# Nanobody mutations at a helical face of ribosomal protein bS20

The surface that the binder covers is a largely helical face of small ribosomal subunit protein bS20 from Candidatus Uhrbacteria. One helix presents basic side chains, a small hydrophobic patch and polar glutamines. A second presents small residues, a lysine and a histidine.

Target sequence: MPNTSAAKKDLRQSSKRAERNTRIKEGMLYAAKMVRKAVESGNVEEARKQVLVAQQIFAKAAQKDIIKKNTASRRTSRLAKRVHALGSQK

The binder is a nanobody (VHH) of 121 residues, numbered sequentially along the chain rather than by an antibody scheme.

Starting sequence: QVQLQESGGGLVQAGGSLRLSCAASRSLSSNAVINWYRQPPGMQRELVATILSDGILLYADSVKGRFTISRDRARNTVYLQMNSLKPEDTGVYYCNALIRRGGSTNPDDYWGQGTQVTVSS

Backbone model:
């Protein structure tokens, strides 16, 4: 029965990782939504700030292996391009 | 607090080049996002170029292929190389840094004083 104590520890640690990963994934969805919302409202100043927030959340998710680095970079680039197009309008 | 100071503006003939510099008073966060804006005479300020903290570069369509934004972290300086200048590029150019601290949802926004660029035909 040496695995009973180790198995209980592994289950607790796995459950904590799953909860953290869910929170990070939910944070990514919310951050992307906030950028899109600011862009749709035409609020360039807010949109610029929300892209920085989203970028850092995507980068953290990549650091935790929830998404790949290329995915984080691609999602950031897509949002930032929308903001840049909005900020470039005369 | 960060202070930004633009330099390198001036009067130049169409087709010419200028290199703008934006010196930061201290090292910027590795997570900082740097922008160049310009304000043409009688018009609203517009976004020209951006460096994201991961190195992605973005440009307004009107300057793509002519302008290059770059960053020298050791000198705490950001550059805007402007080639093939046109009279339409005339305006006050502003450096801007966005810095997010402590997971804030409202990043700090720092602006330089601006440097005048005038492109004559």
């Amino acid at each position: 029965m040496p695995n009973t104590s180790a198995a209980k520890k592994d289950l607790r640690q796995s459950s904590k990782r799953a909860e953290r990963n869910t929170r990070i994934k939910e944070g990514m969805l919310y951050a992307a939504k906030m950028v899109r919302k600011a862009v749709e409202s035409g609020n360039v100043e807010e949109a610029r700030k929300q892209v920085l927030v989203a970028q850092q959340i995507f980068a953290k998710a990549a650091q935790k292996d929830i998404i790949k680095k290329n995915t984080a970079s691609r999602r950031t680039s897509r949002l930032a391009k929308r903001v840049h197009a909005l900020g470039s309008q005369k | 607090q960060v202070q930004l100071q633009e330099s390198g503006g001036g009067l130049v003939q169409a087709g010419g080049s200028l290199r703008l510099s934006c010196a930061a008073s201290r090292s910027l966060s590795s997570n900082a996002v740097i922008n160049w804006y310009r304000q043409p005479p009688g018009m609203q300020r517009e976004l020209v170029a951006t460096i994201l903290s991961d190195g992605i570069l973005l440009y307004a369509d009107s300057v793509k292929g002519r302008f290059t934004i770059s960053r020298d972290r050791a000198r705490n300086t950001v550059y805007l190389q402007m080639n093939s200048l046109k009279p339409e590029d005339t305006g006050v150019y502003y450096c801007n840094a966005l810095i997010r601290r402590g997971g804030s949802t409202n990043p700090d926004d720092y602006w330089g004083q601006g440097t005048q660029v005038t492109v004559s035909s």

All structures and binding outcomes described here are computational predictions, not measurements. Each design is built on the baseline, the best design so far, and compared with it.

At the outset, CDR3 lies over target R48, K49, L52, V53 and Q56. CDR2 reaches from target Q55 to A80, K81 and H84, while framework L47 rests against target H84 and G87.

## The CDR3 edge and the CDR2 contact near H84

T105Y replaces a CDR3 threonine whose backbone hydrogen-bonds to target Q50. The design ranks about level with the baseline and is not kept. The tyrosine retains the bond and lies against target Y30 and V53, but binder L52 loses contact with target A80. The gain and loss may offset each other.

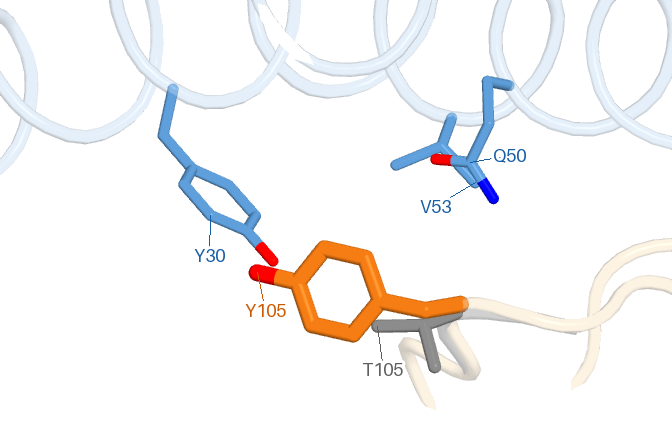
T105Y beside target Y30, Q50 and V53, with the old side chain gray, the new one orange and target residues blue. Each close-up shows one of several predicted models, with close polar atoms joined by dashes; some don't hold up in repeat predictions, and the text doesn't count them.

L58F changes the CDR2 leucine that rests on target A80, K81 and H84. The design is predicted to bind far more weakly, and the baseline stands. It yields no reliable complex from which to read contacts. Phenylalanine is also hydrophobic, so the site may depend on leucine's particular size and shape.

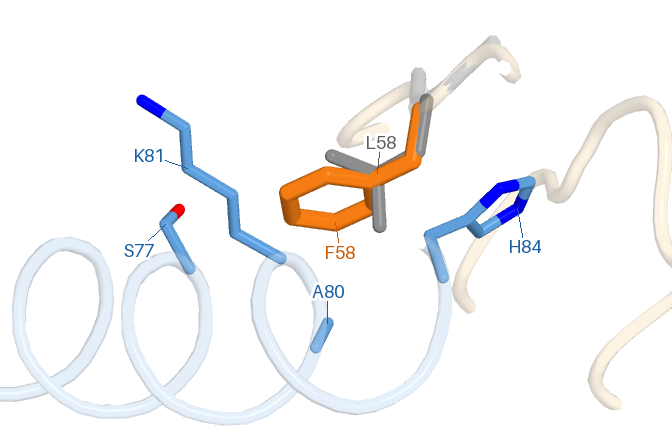
L58F with target S77, A80, K81 and H84.

L58G/N106T removes that same leucine side chain and replaces a CDR3 asparagine that hydrogen-bonds to target K49. The pair ranks much worse and is dropped. Its placement on the target is uncertain. Glycine would leave the surface around target A80 uncovered, although the two mutations cannot be judged separately.

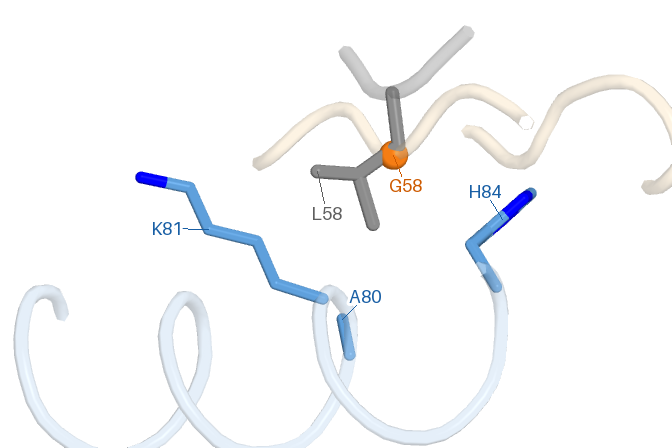
L58G with target A80, K81 and H84.

N106E alone puts an acid in place of the asparagine bonded to target K49. It is predicted to diminish binding sharply and is not retained. No dependable binding mode emerges. A salt bridge to the lysine might seem likely, but target E45 and E46 lie on the same stretch of helix and could repel an added negative charge.

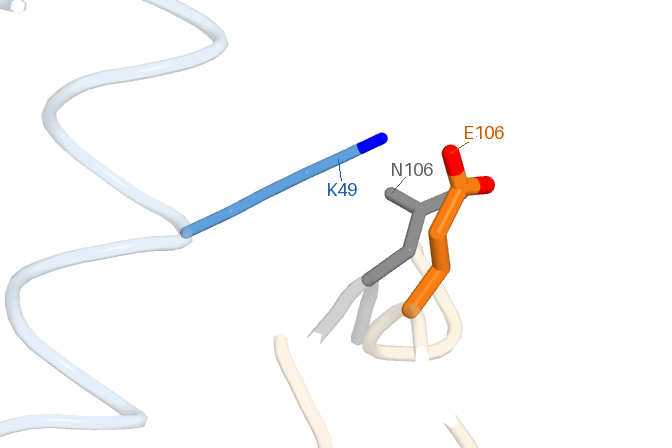
N106E near target K49.

## Across the two target helices

R100V shortens a CDR3 arginine that covers target L52, V53 and Q56 and hydrogen-bonds to Q56. The design ranks worse, leaving the baseline in place. Valine still touches target L52 and Q56 but misses V53. The Q56 bond disappears, as do the bonds from binder T105 to target Q50 and binder N106 to target K49. Valine is probably too short to span the patch.

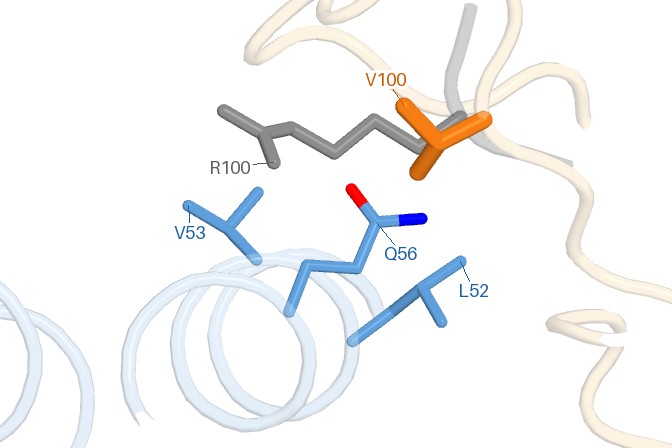
R100V with target L52, V53 and Q56.

I56H/D109Y alters a CDR2 isoleucine touching target S73 and a CDR3 aspartate that forms a salt bridge with target R48, touches K49 and sits near the like-charged E45. The pair is predicted to destabilize the complex severely and is discarded. The model cannot place it with confidence. Tyrosine cannot form the salt bridge, which may outweigh any relief from repulsion, though the histidine could also be responsible.

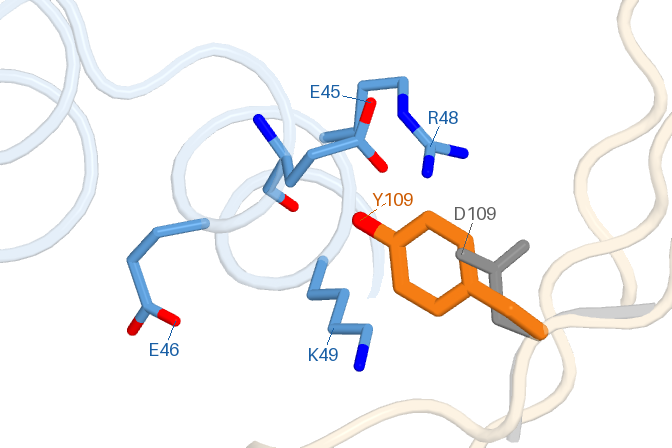
D109Y, superimposed on the earlier design's pose, with target E45, E46, R48 and K49.

L58R introduces a positive charge where leucine meets target A80, K81 and H84. Predicted binding is much weaker, so the leucine stays. Again there is no trustworthy arrangement to inspect. Arginine would give up compact nonpolar packing and bring a like charge toward target K81, either of which could be costly.

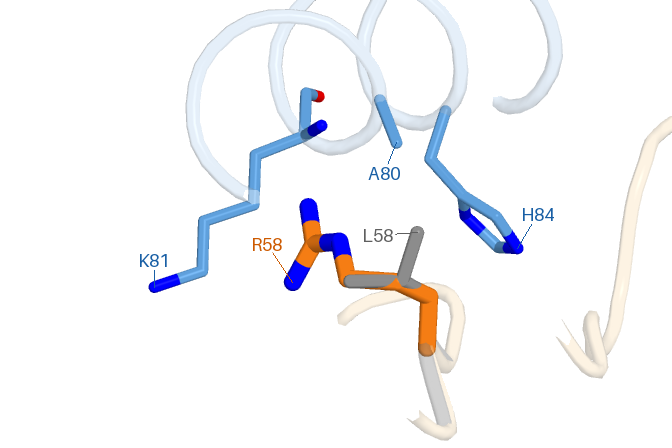
L58R, overlaid on the earlier design's pose, with target A80, K81 and H84.

Y59S/L98S replaces a CDR2 tyrosine that only grazes target H84 and a CDR3 leucine lying against target R48 and K49. The design ranks far worse and is set aside. Its contacts are unresolved. Serine at 98 would cover little of the hydrocarbon stems of those basic residues, but losing the tyrosine might also disturb the nanobody itself.

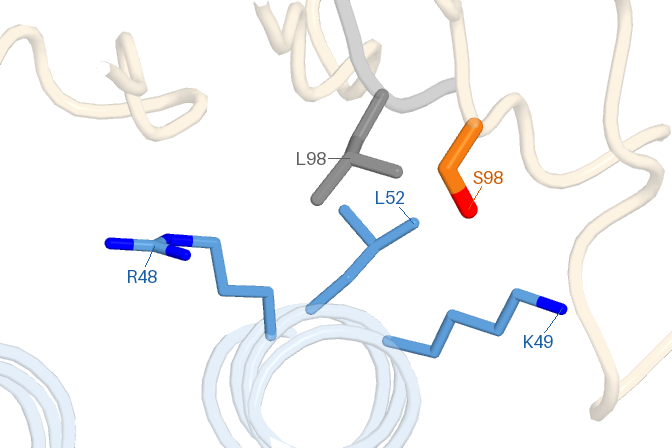
L98S with target R48, K49 and L52.

N96D/N106Y changes two CDR3 asparagines, hydrogen-bonded to target R48 and K49 respectively. Predicted binding is essentially unchanged, and the baseline is retained. D96 forms a salt bridge with target R48, while Y106 lies along K49 and hydrogen-bonds to target E46 and Q50. Binder L98 gains contact with target L52, but V33 loses it. The bond from T105 to target Q50 and the packing of D109 on target K49 also go. The new contacts seem to replace old ones without net benefit.

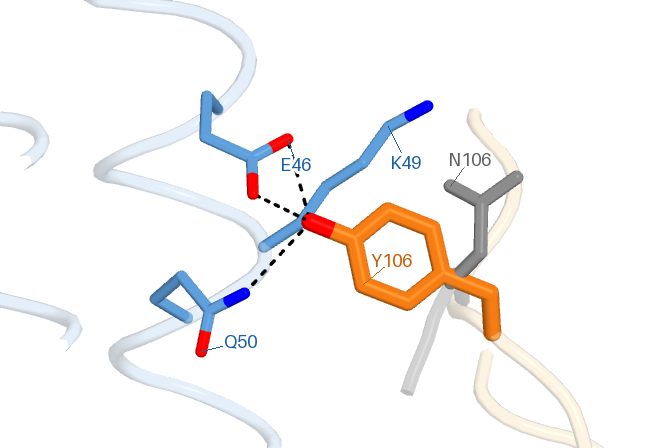
N106Y with target E46, K49 and Q50.

## The patch around target L52, V53 and Q56

S53I/R100Y replaces a CDR2 serine hydrogen-bonded to target Q55 along with the arginine spanning target L52, V53 and Q56. The combination ranks far below the baseline and is not kept. No convincing complex is found. Isoleucine lacks the serine's hydroxyl, and a rigid ring may fit poorly at 100, but their shares of the loss are unknown.

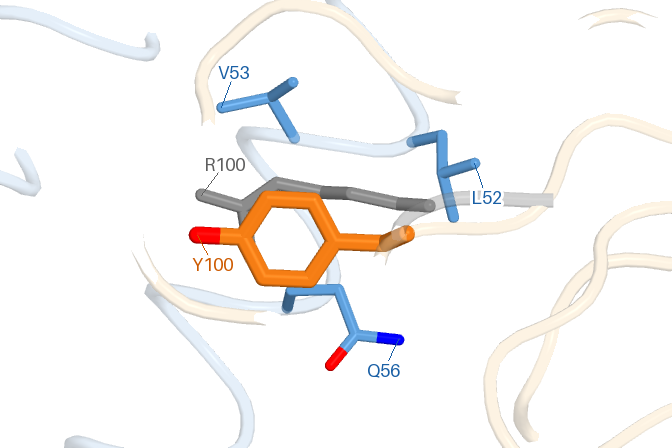
R100Y with target L52, V53 and Q56.

L52M/R100Y pairs the same arginine substitution with a change to binder L52, the CDR2 leucine touching target A80. This design is predicted to bind much more weakly and is dropped. Its orientation also remains unclear. The tyrosine shared with the previous design is a natural suspect, although it is never tested alone.

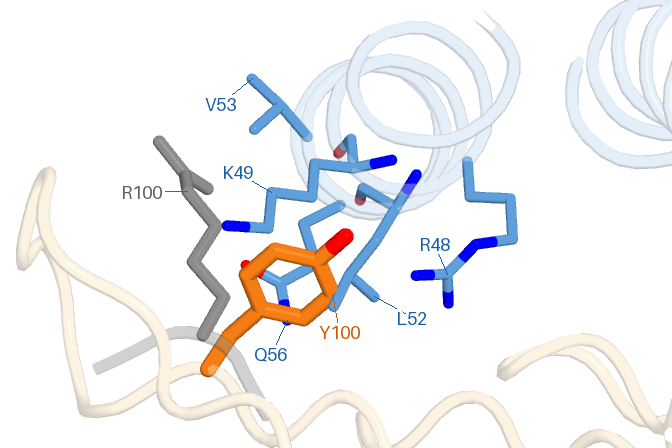
R100Y, placed on the earlier design's pose, with target R48, K49, L52, V53 and Q56.

V33L/R100L lengthens a CDR1 valine touching target L52 and replaces the arginine over target L52, V53 and Q56. The pair is predicted to boost binding and becomes the baseline. L33 keeps the contact with target L52, L100 covers all three of the arginine's partners, and binder N31 now hydrogen-bonds to target Q56. The bonds from T105 to target Q50 and N106 to target K49 are lost, as is the packing of D109 on K49.

R100V loses the same two bonds with the opposite result, so their loss alone does not seem to decide the outcome. Leucine may preserve the reach that valine lacks while removing a positive charge near a basic surface. Neither mutation is isolated, so the gain belongs to the pair.

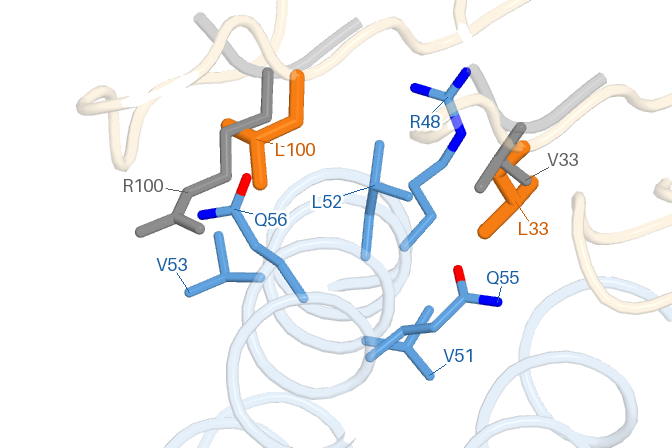
V33L and R100L with target R48, V51, L52, V53, Q55 and Q56.

## The basic pair, target R48 and K49

L98E, made on the new baseline, puts a glutamate where leucine lies against target R48 and K49. It is predicted to destabilize the complex greatly and is not adopted. No credible pose results, despite the complementary charges. The position probably needs nonpolar bulk against the stems of these residues, which would also fit the result for Y59S/L98S.

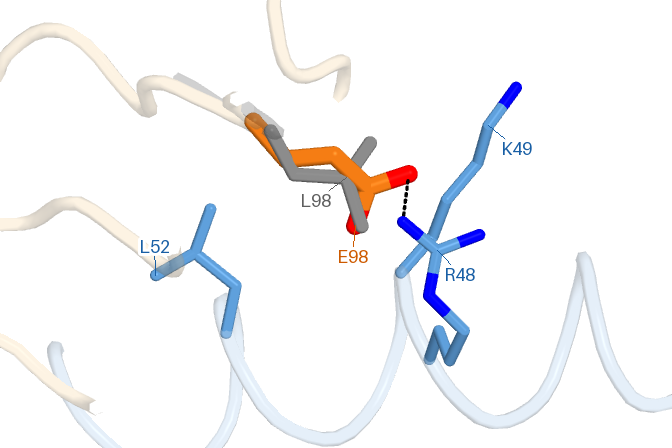
L98E with target R48, K49 and L52.

N96F exchanges the asparagine bonded to target R48 for an aromatic ring. The design ranks worse, and N96 stays. Phenylalanine makes no consistent target contact, and binder L33 loses its hold on target L52, although D109 is no longer close to target E45. Both asparagine and aspartate engage the arginine, suggesting that this position needs a polar acceptor.

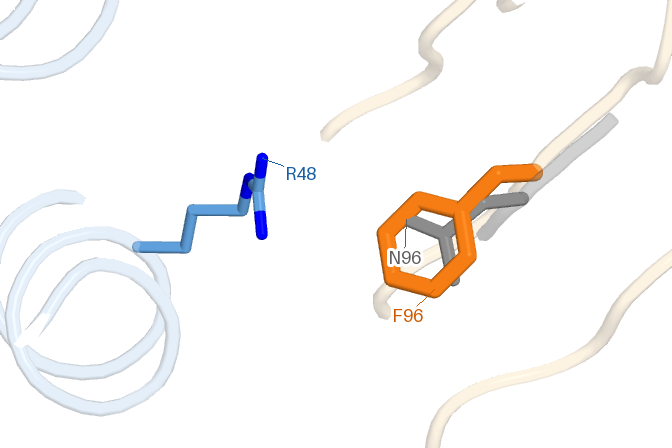
N96F near target R48.

## Target H84 and the L52 to Q56 face

T50Y/L58E changes two CDR2 residues. The threonine hydrogen-bonds to target H84, and the leucine covers A80, K81 and H84, with a backbone bond to H84 in this baseline. The pair is predicted to diminish binding drastically and is discarded. It cannot be positioned reliably. Tyrosine may crowd the histidine, and glutamate would sacrifice nonpolar packing, but the effects are inseparable.

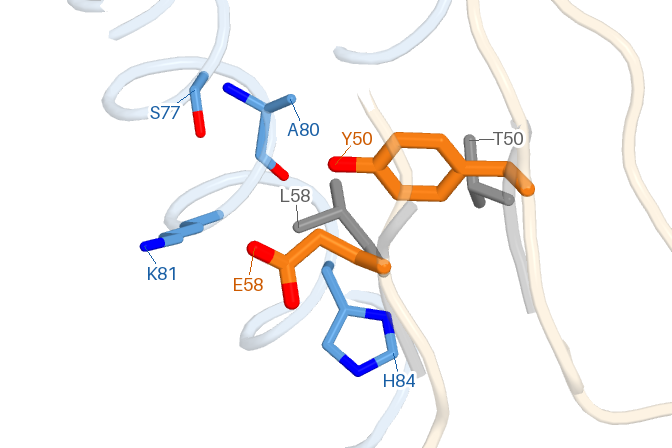
T50Y and L58E with target S77, A80, K81 and H84.

P107F replaces the CDR3 proline resting on target K49, L52 and V53. The design is predicted to bind more tightly and becomes the baseline. Phenylalanine keeps the same partners, while the backbone of binder G103 gains a hydrogen bond to target Q56 and binder S104 settles against target V53. The larger ring probably covers the patch more fully, and removing proline's backbone constraint may let the loop move closer.

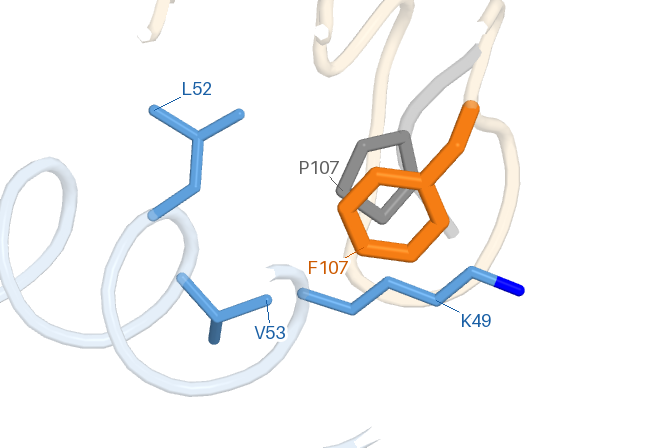
P107F with target K49, L52 and V53.

S53I, now on its own, replaces the serine hydrogen-bonded to target Q55. It ranks worse and is not carried forward. Isoleucine touches the glutamine but cannot bond to it through its side chain, and that packing appears to be a poor substitute.

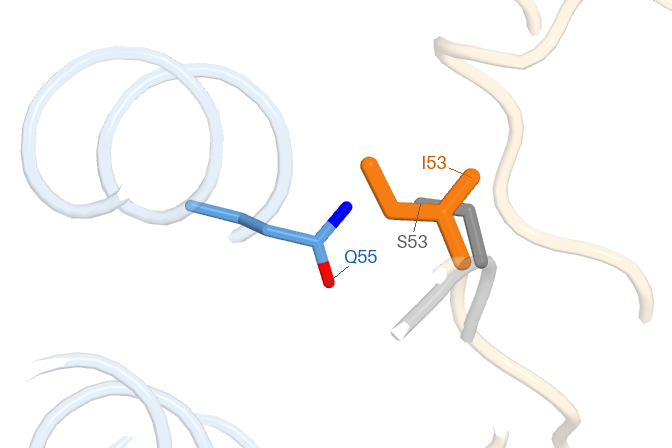
S53I beside target Q55.

## The assembled interface

The best design is V33L/R100L/P107F. It ranks far better than the starting nanobody, and its predicted interface carries moderate confidence.

Final sequence: QVQLQESGGGLVQAGGSLRLSCAASRSLSSNALINWYRQPPGMQRELVATILSDGILLYADSVKGRFTISRDRARNTVYLQMNSLKPEDTGVYYCNALILRGGSTNFDDYWGQGTQVTVSS

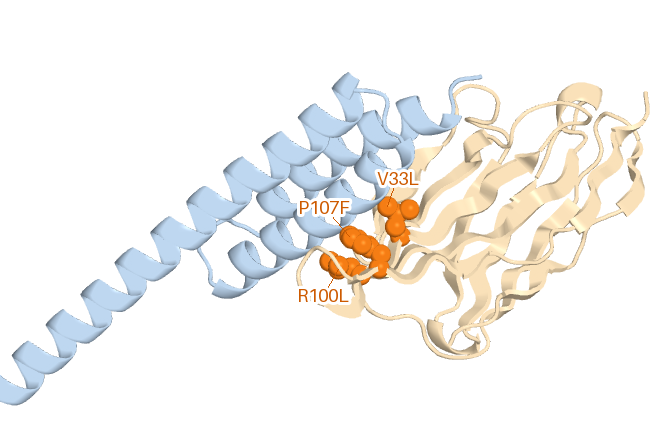
The whole final complex, with the target pale blue, the binder pale orange and side chains that differ from the start shown as orange spheres.

## What the target surface favors

The predictions favor nonpolar coverage of target L52, V53 and the stems of R48 and K49, supplied by binder L98, L100 and F107. At 100, leucine appears preferable to the shorter valine, and both designs with tyrosine fare poorly. L33 accompanies the gain but makes no clear target contact in the final model. On the other helix, binder L58 covers target A80, K81 and H84, and every design replacing it ranks far worse. Binder I56 against target T76 and S77, and L47 against H84, G87 and S88, extend that packing.

Around these contacts, the predictions favor keeping polar partners: binder Y37, N96 and D109 for target R48, S53 for Q55, N31 and the G103 backbone for Q56, and T50 for H84. They argue against nonpolar replacements at binder 53 and 96, and against glutamate at 98 or 106, even though basic target residues lie alongside.